Interviewer: What is the target?

Designer: A DUF4911 domain-containing protein from Veillonella, possibly just one domain of it. The site spans helices and neighbouring loops.

Interviewer: Here is the target sequence: MQEQEIVYDPEYVYFQIERTYTNYVNRILEGYEYVGVMTTVNAEGLCMVRTTESTRELVKEILQSLPISVTLLE

And the starting minibinder, of 87 residues: SRSQKMIKRLKIILRGLYRFVKDAIENGQKLDPSLDLAKMFLAHLKRIEKETDPNDKELLQVIKDQKKQVRELIKVIKKVKKERKNQ

Structure prediction before any mutation:
């Protein structure tokens, strides 16, 4: 099992959700044509999505609008 | 506009919910997460409805339609859960 410190890459938005909903969030993000691919970082629901300078704030807004609890990370 | 942005967002969120539920049903996965998620979205819609300007007829109609759709989806999820005990 690989242990992992979070090294924040400015190209990504990182967020924490309940692990049971990672596929749901992925499906939501796929609905936005210009949003990057979501990747799960670990088995505990830590996720990241690649963004551009122009999409970063939009992606954060989308994540905060979901019906589930989403914690944005730096 | 803020209203149109919210309408687009709600439509995408609902589509994602349908896909999540459909995948769970088709792959024989537990439906408890699907039921919980549908209930959370219904509550989310009710909160948005209460906060929406009563004069924003278009957004309120979308919310009303989606509440109906989610309530029906909840019934479907419950029906499938009950039926899965029979082989």
């Amino acid at each position: 099992m690989q242990e992992q410190e979070i090294v924040y890459d400015p190209e990504y938005v990182y967020f924490q959700i309940e692990r049971t909903y990672t596929n749901y969030v992925n499906r939501i993000l796929e609905g936005y044509e210009y949003v990057g691919v979501m990747t799960t970082v670990n088995a505990e629901g830590l996720c990241m999505v690649r963004t551009t300078e122009s999409t970063r704030e939009l992606v954060k807004e989308i994540l905060q609008s979901l019906p589930i609890s989403v914690t944005l990370l730096e | 506009s803020r209203s149109q942005k919210m309408i687009k967002r709600l439509k995408i969120i609902l589509r994602g919910l349908y896909r999540f539920v459909k995948d769970a049903i088709e792959n024989g996965q537990k439906l408890d997460p699907s039921l919980d998620l549908a209930k959370m979205f219904l509550a989310h819609l009710k909160r948005i409805e209460k906060e929406t300007d009563p004069n924003d007829k278009e957004l309120l109609q979308v919310i009303k339609d989606q509440k109906k759709q989610v309530r029906e989806l909840i019934k479907v999820i419950k029906k499938v859960k009950k039926e899965r005990k029979n082989q």

Where do they meet?

Designer: The binder's first two helices lie against target residues from Thr20 to Tyr32 and from Glu61 to Ile68. All structures and binding effects here are computed, not measured.

Interviewer: The first step is p.Lys8Leu, at a binder lysine in helix 1 with no steady target contact. Should it be avoided?

Designer: Not necessarily; it's predicted to be neutral. Leucine makes no lasting contact either. The parent sequence, meaning the best design so far, stays unchanged.

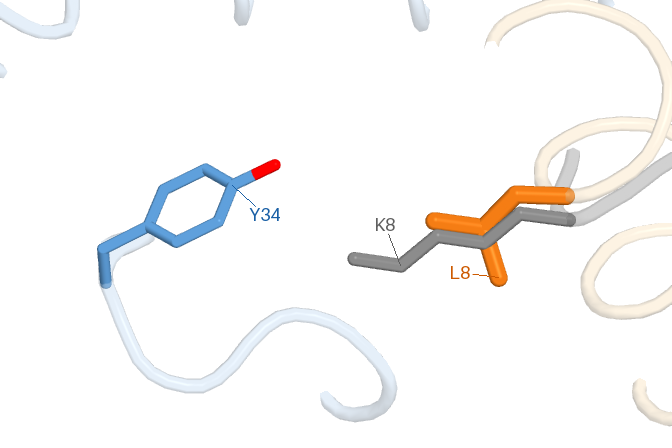
The p.Lys8Leu replacement near target Tyr34, with the old side chain gray, the new one orange and target residues blue. Throughout, dashed lines are the polar contacts of just the one model drawn; only those that persist from model to model count as bonds in the text.

Interviewer: Binder Pro33, in helix 2, grazes target Tyr21. Suppose p.Pro33Trp were present. Would this be a poorer binder?

Designer: Yes, a poorer one in the prediction, with no reliable bound arrangement. The bulky ring may not fit there.

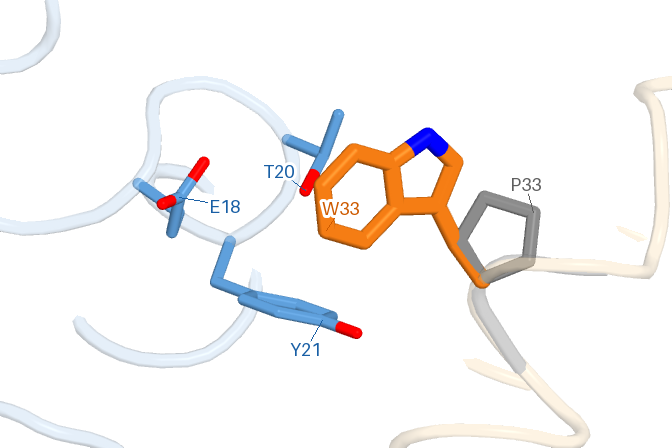
The p.Pro33Trp variant laid onto the parent's pose, with target Glu18, Thr20 and Tyr21.

Interviewer: Binder Phe41, in helix 2, rests against target Pro67. True or false: p.Phe41Tyr would favor binding.

Designer: False; predicted binding is about the same. Tyrosine still meets Pro67, though binder Met40 loses touch with target Ile68.

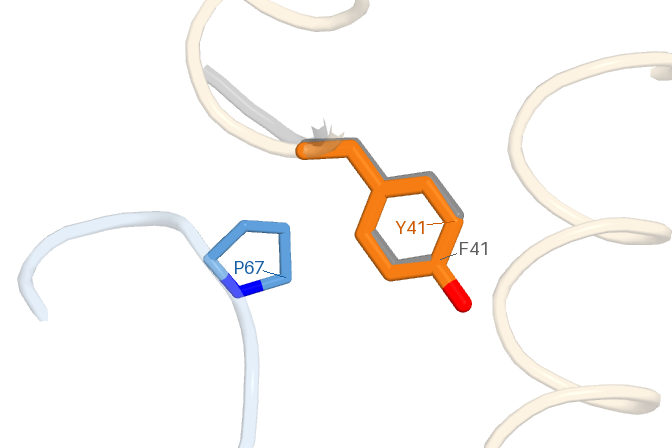
The p.Phe41Tyr replacement beside target Pro67.

Interviewer: Binder Leu17, in helix 1, just brushes target Tyr24. Briefly: p.Leu17Trp and binding?

Designer: It's predicted to impair it. The variant can't be placed confidently, so crowding by tryptophan is only a guess.

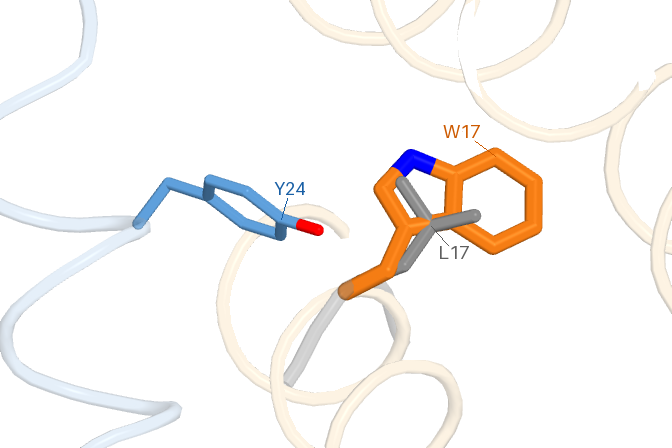
The p.Leu17Trp replacement beside target Tyr24.

Interviewer: Binder Leu37, in helix 2, lies against target Tyr21 and Tyr24. What does p.Leu37Arg do to the interaction?

Designer: It greatly loosens the modelled interaction, and no dependable pose emerges. A charge is probably costly to bury against those rings.

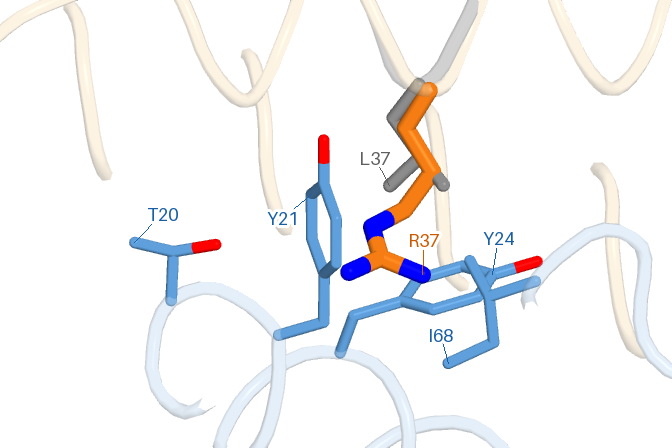
The p.Leu37Arg variant laid onto the parent's pose, with target Thr20, Tyr21, Tyr24 and Ile68.

Interviewer: Binder Arg19, in helix 1, sits near target Arg27, while binder Glu51, in helix 2, has no steady target contact. Should p.Arg19Gly with p.Glu51Gln be avoided?

Designer: No, the pair greatly boosts predicted binding, and both join the parent sequence. Gly19 only skims Arg27, and Gln51 stays out of contact. Binder Ile13 gains a backbone hydrogen bond to target Tyr24, and binder Pro33 meets target Thr20. Relief of repulsion between positive charges is plausible, but this step isolates neither replacement.

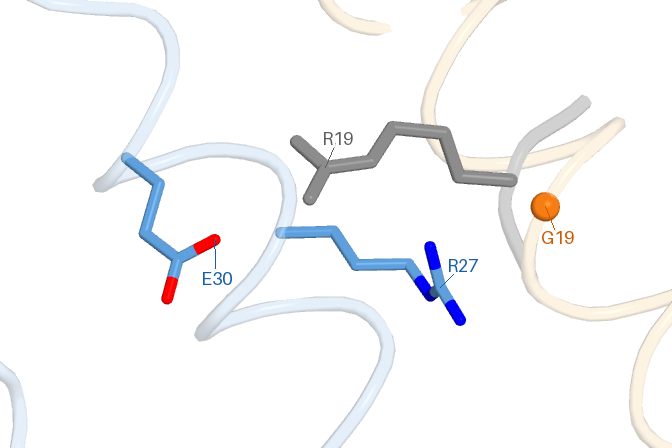
The p.Arg19Gly replacement near target Arg27 and Glu30.

Interviewer: Binder Gly16, in helix 1, scarcely reaches target Tyr24, Arg27 and Ile28. Would p.Gly16Ala make a poorer binder?

Designer: No, a better one by prediction, and it's carried forward. Alanine nestles against all three. Binder Arg9 gains a hydrogen bond to target Ser65, though the previous step's new Ile13 and Pro33 contacts go, as does Ile13's contact with target Ile28. The methyl probably fills a small hollow and steadies the helix.

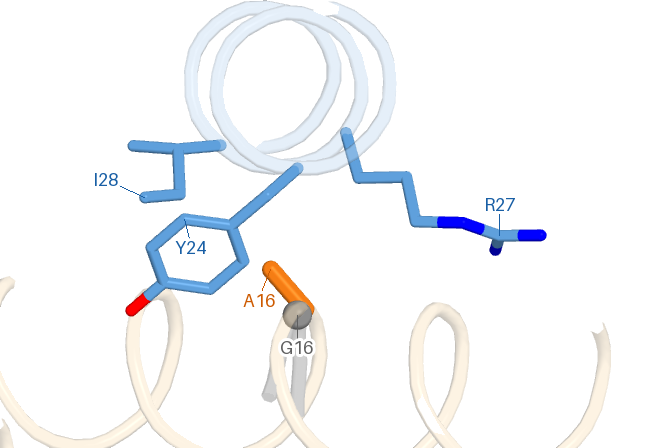
The p.Gly16Ala replacement among target Tyr24, Arg27 and Ile28.

Interviewer: Binder Ala16 now sits against that trio. True or false: p.Ala16Asp would favor binding.

Designer: False; it's expected to disfavor binding strongly. Aspartate keeps those neighbours and hydrogen-bonds to the backbone of target Ile28, while binder Arg9 shifts from target Ser65 to Tyr32. Burying a larger, charged group likely costs more than the bond repays.

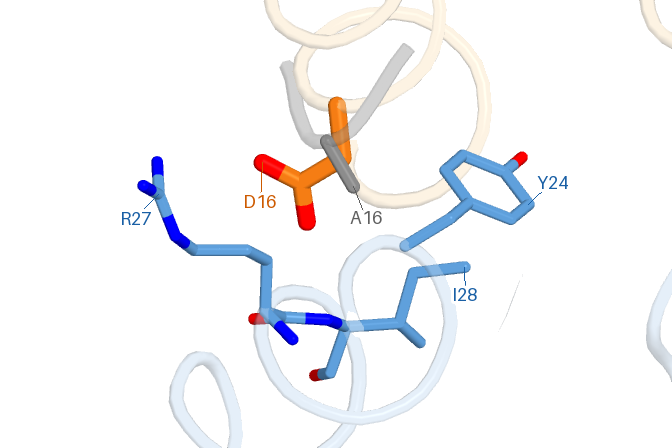
The p.Ala16Asp replacement among target Tyr24, Arg27 and Ile28.

Interviewer: Binder Phe20, in helix 1, leans on target Tyr21 and Tyr24. Briefly: p.Phe20Tyr and binding?

Designer: Little predicted effect. Tyrosine keeps both contacts and adds a hydrogen bond to the backbone of target Thr20, without evident benefit.

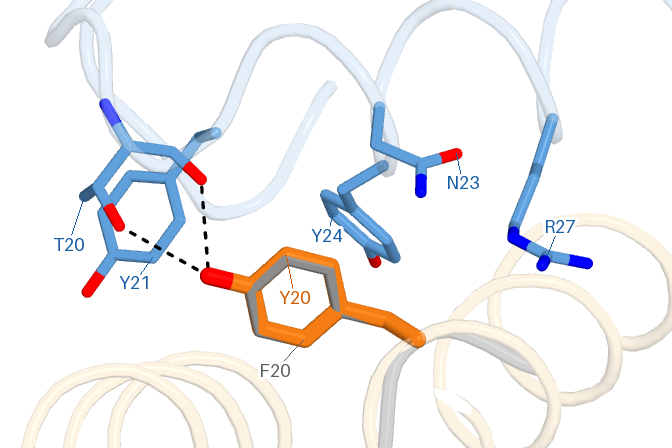
The p.Phe20Tyr replacement with target Thr20, Tyr21 and Tyr24.

Interviewer: And what does p.Phe20Met, against those same tyrosines, do to the interaction?

Designer: It loosens the computed interaction sharply. Methionine reaches both, but binder Pro33 loses its backbone hydrogen bond to target Tyr21. A flexible chain may be a poor substitute for a flat ring.

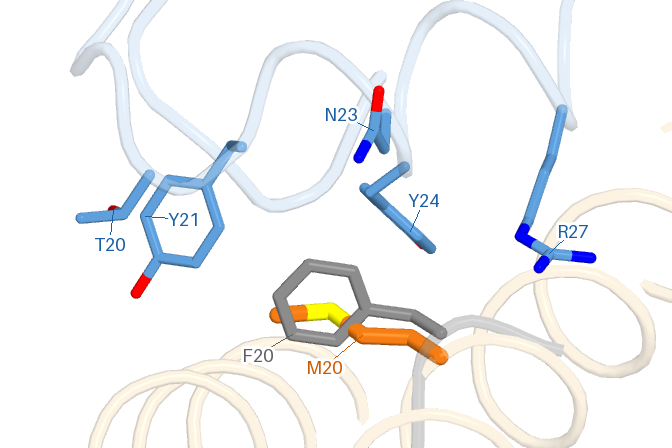
The p.Phe20Met replacement with target Thr20, Tyr21 and Tyr24.

Interviewer: Back to binder Ala16, against target Tyr24, Arg27 and Ile28. Should p.Ala16Gln be avoided?

Designer: Yes, predicted binding drops steeply. Glutamine touches the same residues, and although contacts appear elsewhere, binder Arg9 loses its hydrogen bond to target Ser65. Glutamine is uncharged, which suggests that size matters here.

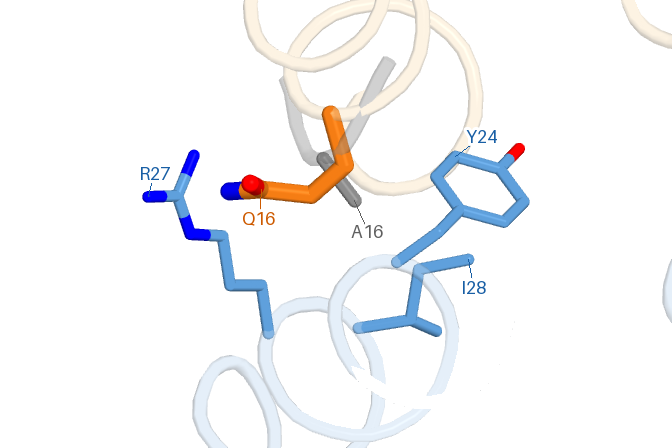
The p.Ala16Gln replacement among target Tyr24, Arg27 and Ile28.

Interviewer: Binder Arg9, in helix 1, rests on target Ser65 and hydrogen-bonds to it. Suppose p.Arg9Leu were present. A poorer binder?

Designer: No, it's predicted to be better, and it enters the parent sequence. Leucine lightly touches target Tyr32, Ile62, Ser65 and Leu66, and binder Lys8 settles against Tyr32. This largely nonpolar patch seems to prefer a hydrophobic partner.

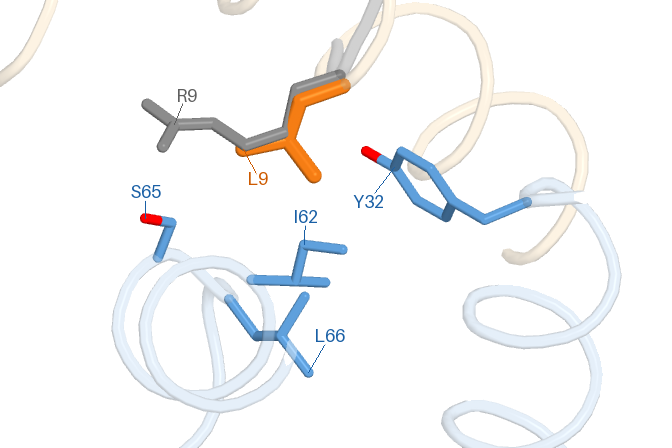
The p.Arg9Leu replacement with target Tyr32, Ile62, Ser65 and Leu66.

Interviewer: Binder Phe41 still rests on target Pro67. True or false: p.Phe41Ser would favor binding.

Designer: True, as modelled, so it's kept. Serine only brushes target Tyr24 and Pro67. Those contacts don't explain the gain; perhaps removing bulk lets the helix sit more comfortably.

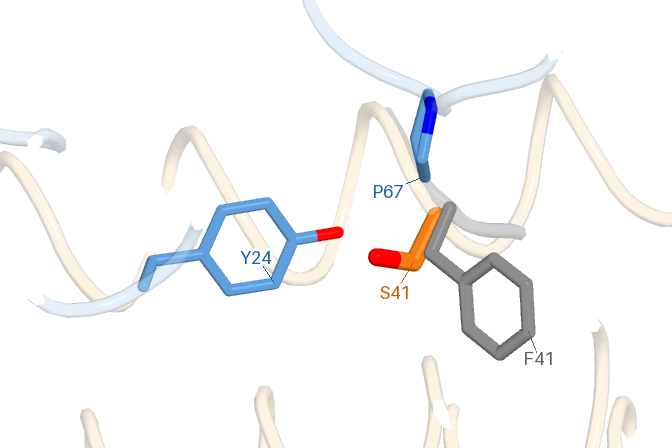
The p.Phe41Ser replacement near target Tyr24 and Pro67.

Interviewer: In binder helix 1, Ile13 contacts target Leu66 and Pro67, and Ala16 contacts target Tyr24, Arg27 and Ile28. Briefly: p.Ile13Pro plus p.Ala16Met, and binding?

Designer: Together they badly impair predicted binding. Pro13 meets Ile28 instead, Met16 keeps alanine's neighbours, and target Tyr32 trades binder Lys8 for Leu9. Proline may distort the helix and methionine may overfill the hollow, but their effects can't be separated.

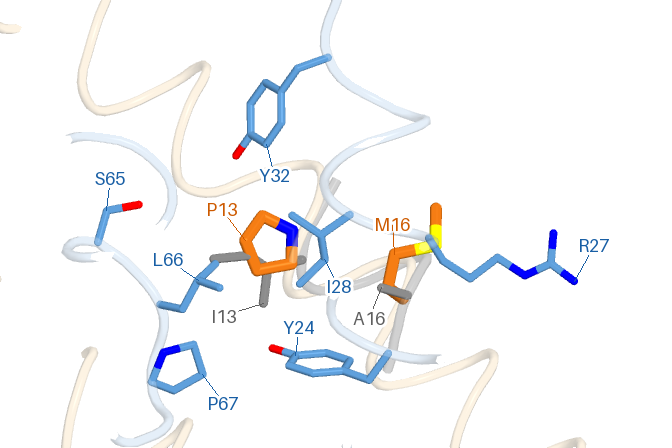
The p.Ile13Pro and p.Ala16Met replacements with target Tyr24, Arg27, Ile28, Leu66 and Pro67.

Interviewer: Binder Lys81, in helix 3, has no stable target contact. What does p.Lys81Met do?

Designer: Nothing notable; the modelled interaction holds. Methionine is likewise away from the interface.

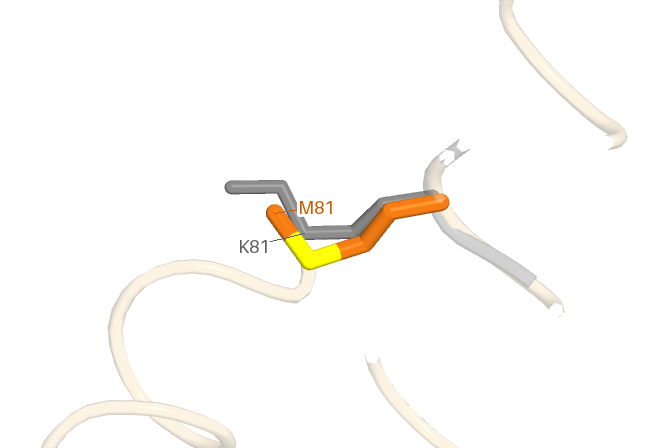
The p.Lys81Met replacement, with no target residue close enough to draw.

Interviewer: Binder Phe20 still lies against target Tyr21 and Tyr24. Should p.Phe20His be avoided?

Designer: Not necessarily; it's neutral in the prediction. Histidine keeps only Tyr21, while binder Ile13 picks up target Ile28 and binder Pro33 picks up target Thr20. A smaller aromatic ring apparently suffices.

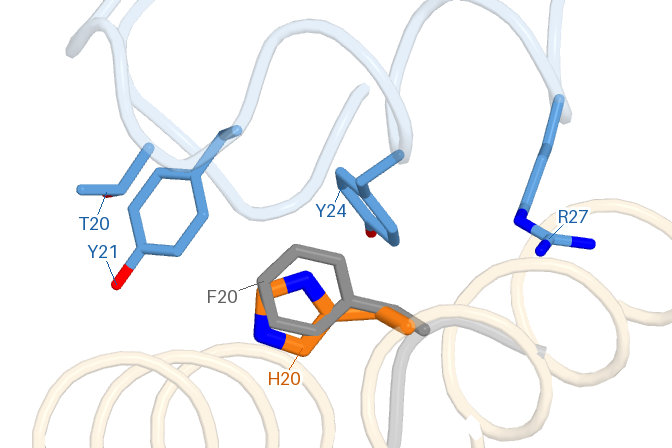
The p.Phe20His replacement with target Thr20, Tyr21 and Tyr24.

Interviewer: Binder Ser41 skims target Tyr24 and Pro67. Would p.Ser41Ala make a poorer binder?

Designer: No, it's expected to be about as good. Alanine just grazes Pro67, suggesting that smallness matters more than the hydroxyl.

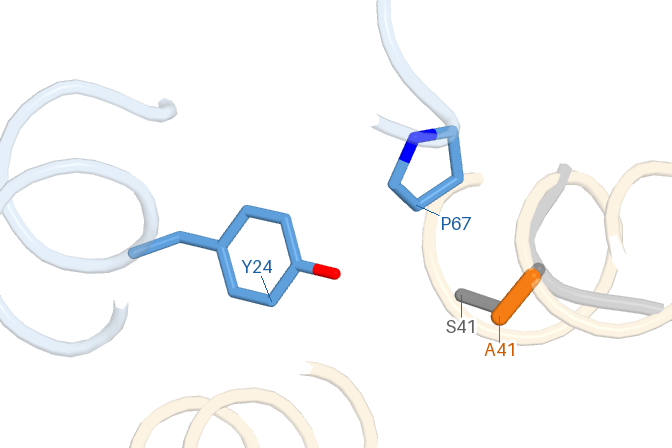
The p.Ser41Ala replacement near target Tyr24 and Pro67.

Interviewer: Take that same serine, and binder Ile13 on target Leu66 and Pro67. True or false: p.Ile13Leu with p.Ser41Thr would favor binding.

Designer: False; computed binding is essentially unaffected. Leu13 keeps Pro67 and swaps Leu66 for target Ile28, while Thr41 retains serine's light contacts. Both are conservative changes, which may explain the tolerance.

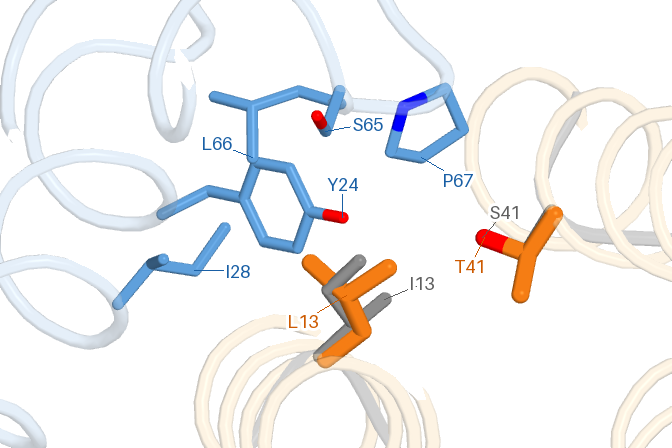
The p.Ile13Leu and p.Ser41Thr replacements with target Tyr24, Ile28, Leu66 and Pro67.

Interviewer: Binder Leu9 lightly touches target Tyr32, Ile62, Ser65 and Leu66. Briefly: p.Leu9Phe and binding?

Designer: No real predicted effect, so leucine stays. The ring presses on Ser65 and Leu66, while binder Ile13 exchanges Leu66 for target Ile28. Either hydrophobic side chain seems to serve.

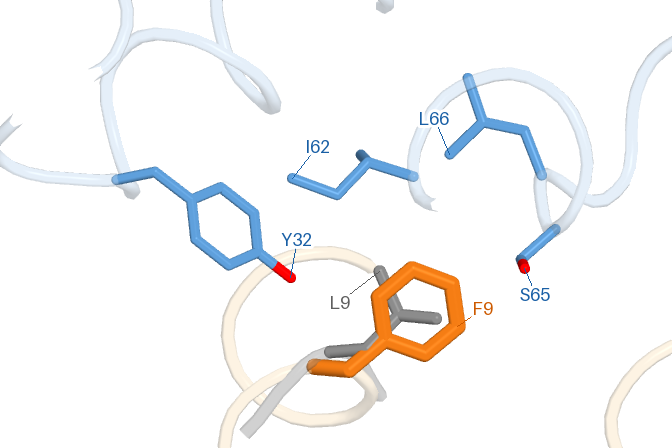
The p.Leu9Phe replacement with target Tyr32, Ile62, Ser65 and Leu66.

Interviewer: Which design ranks best overall?

Designer: The one carrying p.Arg9Leu, p.Gly16Ala, p.Arg19Gly, p.Phe41Ser and p.Glu51Gln. It's predicted to bind far better than the start, with a confidently modelled interface. Its sequence is: SRSQKMIKLLKIILRALYGFVKDAIENGQKLDPSLDLAKMSLAHLKRIEKQTDPNDKELLQVIKDQKKQVRELIKVIKKVKKERKNQ

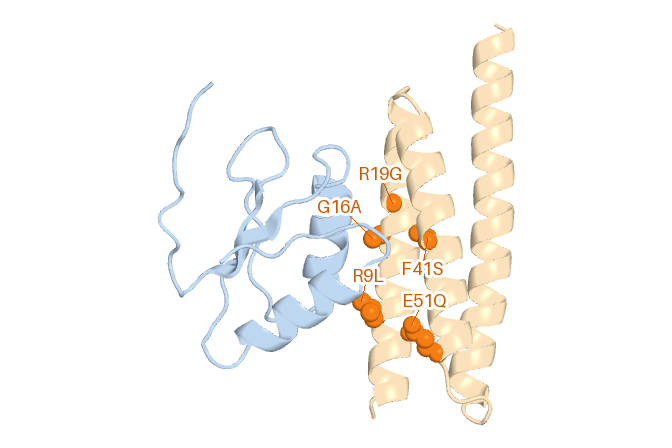
The final complex, with the target pale blue, the binder pale orange and side chains that differ from the start as orange spheres.

Interviewer: So what does this target want from a binder?

Designer: The predictions favor a mostly hydrophobic face across two helices. Binder Phe20 and Leu37 cover target Tyr21 and Tyr24, with binder Pro33 and Met40 also on Tyr21. Binder Ile12 lies on target Ile28, Gly31 and Tyr32, and binder Ile13 on target Leu66 and Pro67. Binder Asp23 forms a salt bridge with target Arg27, and binder His44 hydrogen-bonds to the backbone of target Ser65.

Along the binder, they favor alanine at 16, an aromatic ring at 20, leucine or phenylalanine at 9, leucine at 37 and something small at 41. They disfavor larger side chains at 16, methionine at 20, arginine at 37 and tryptophan at 17 or 33. Less certainly, because the evidence comes from paired replacements, they also argue against proline at 13 and a positive charge facing target Arg27.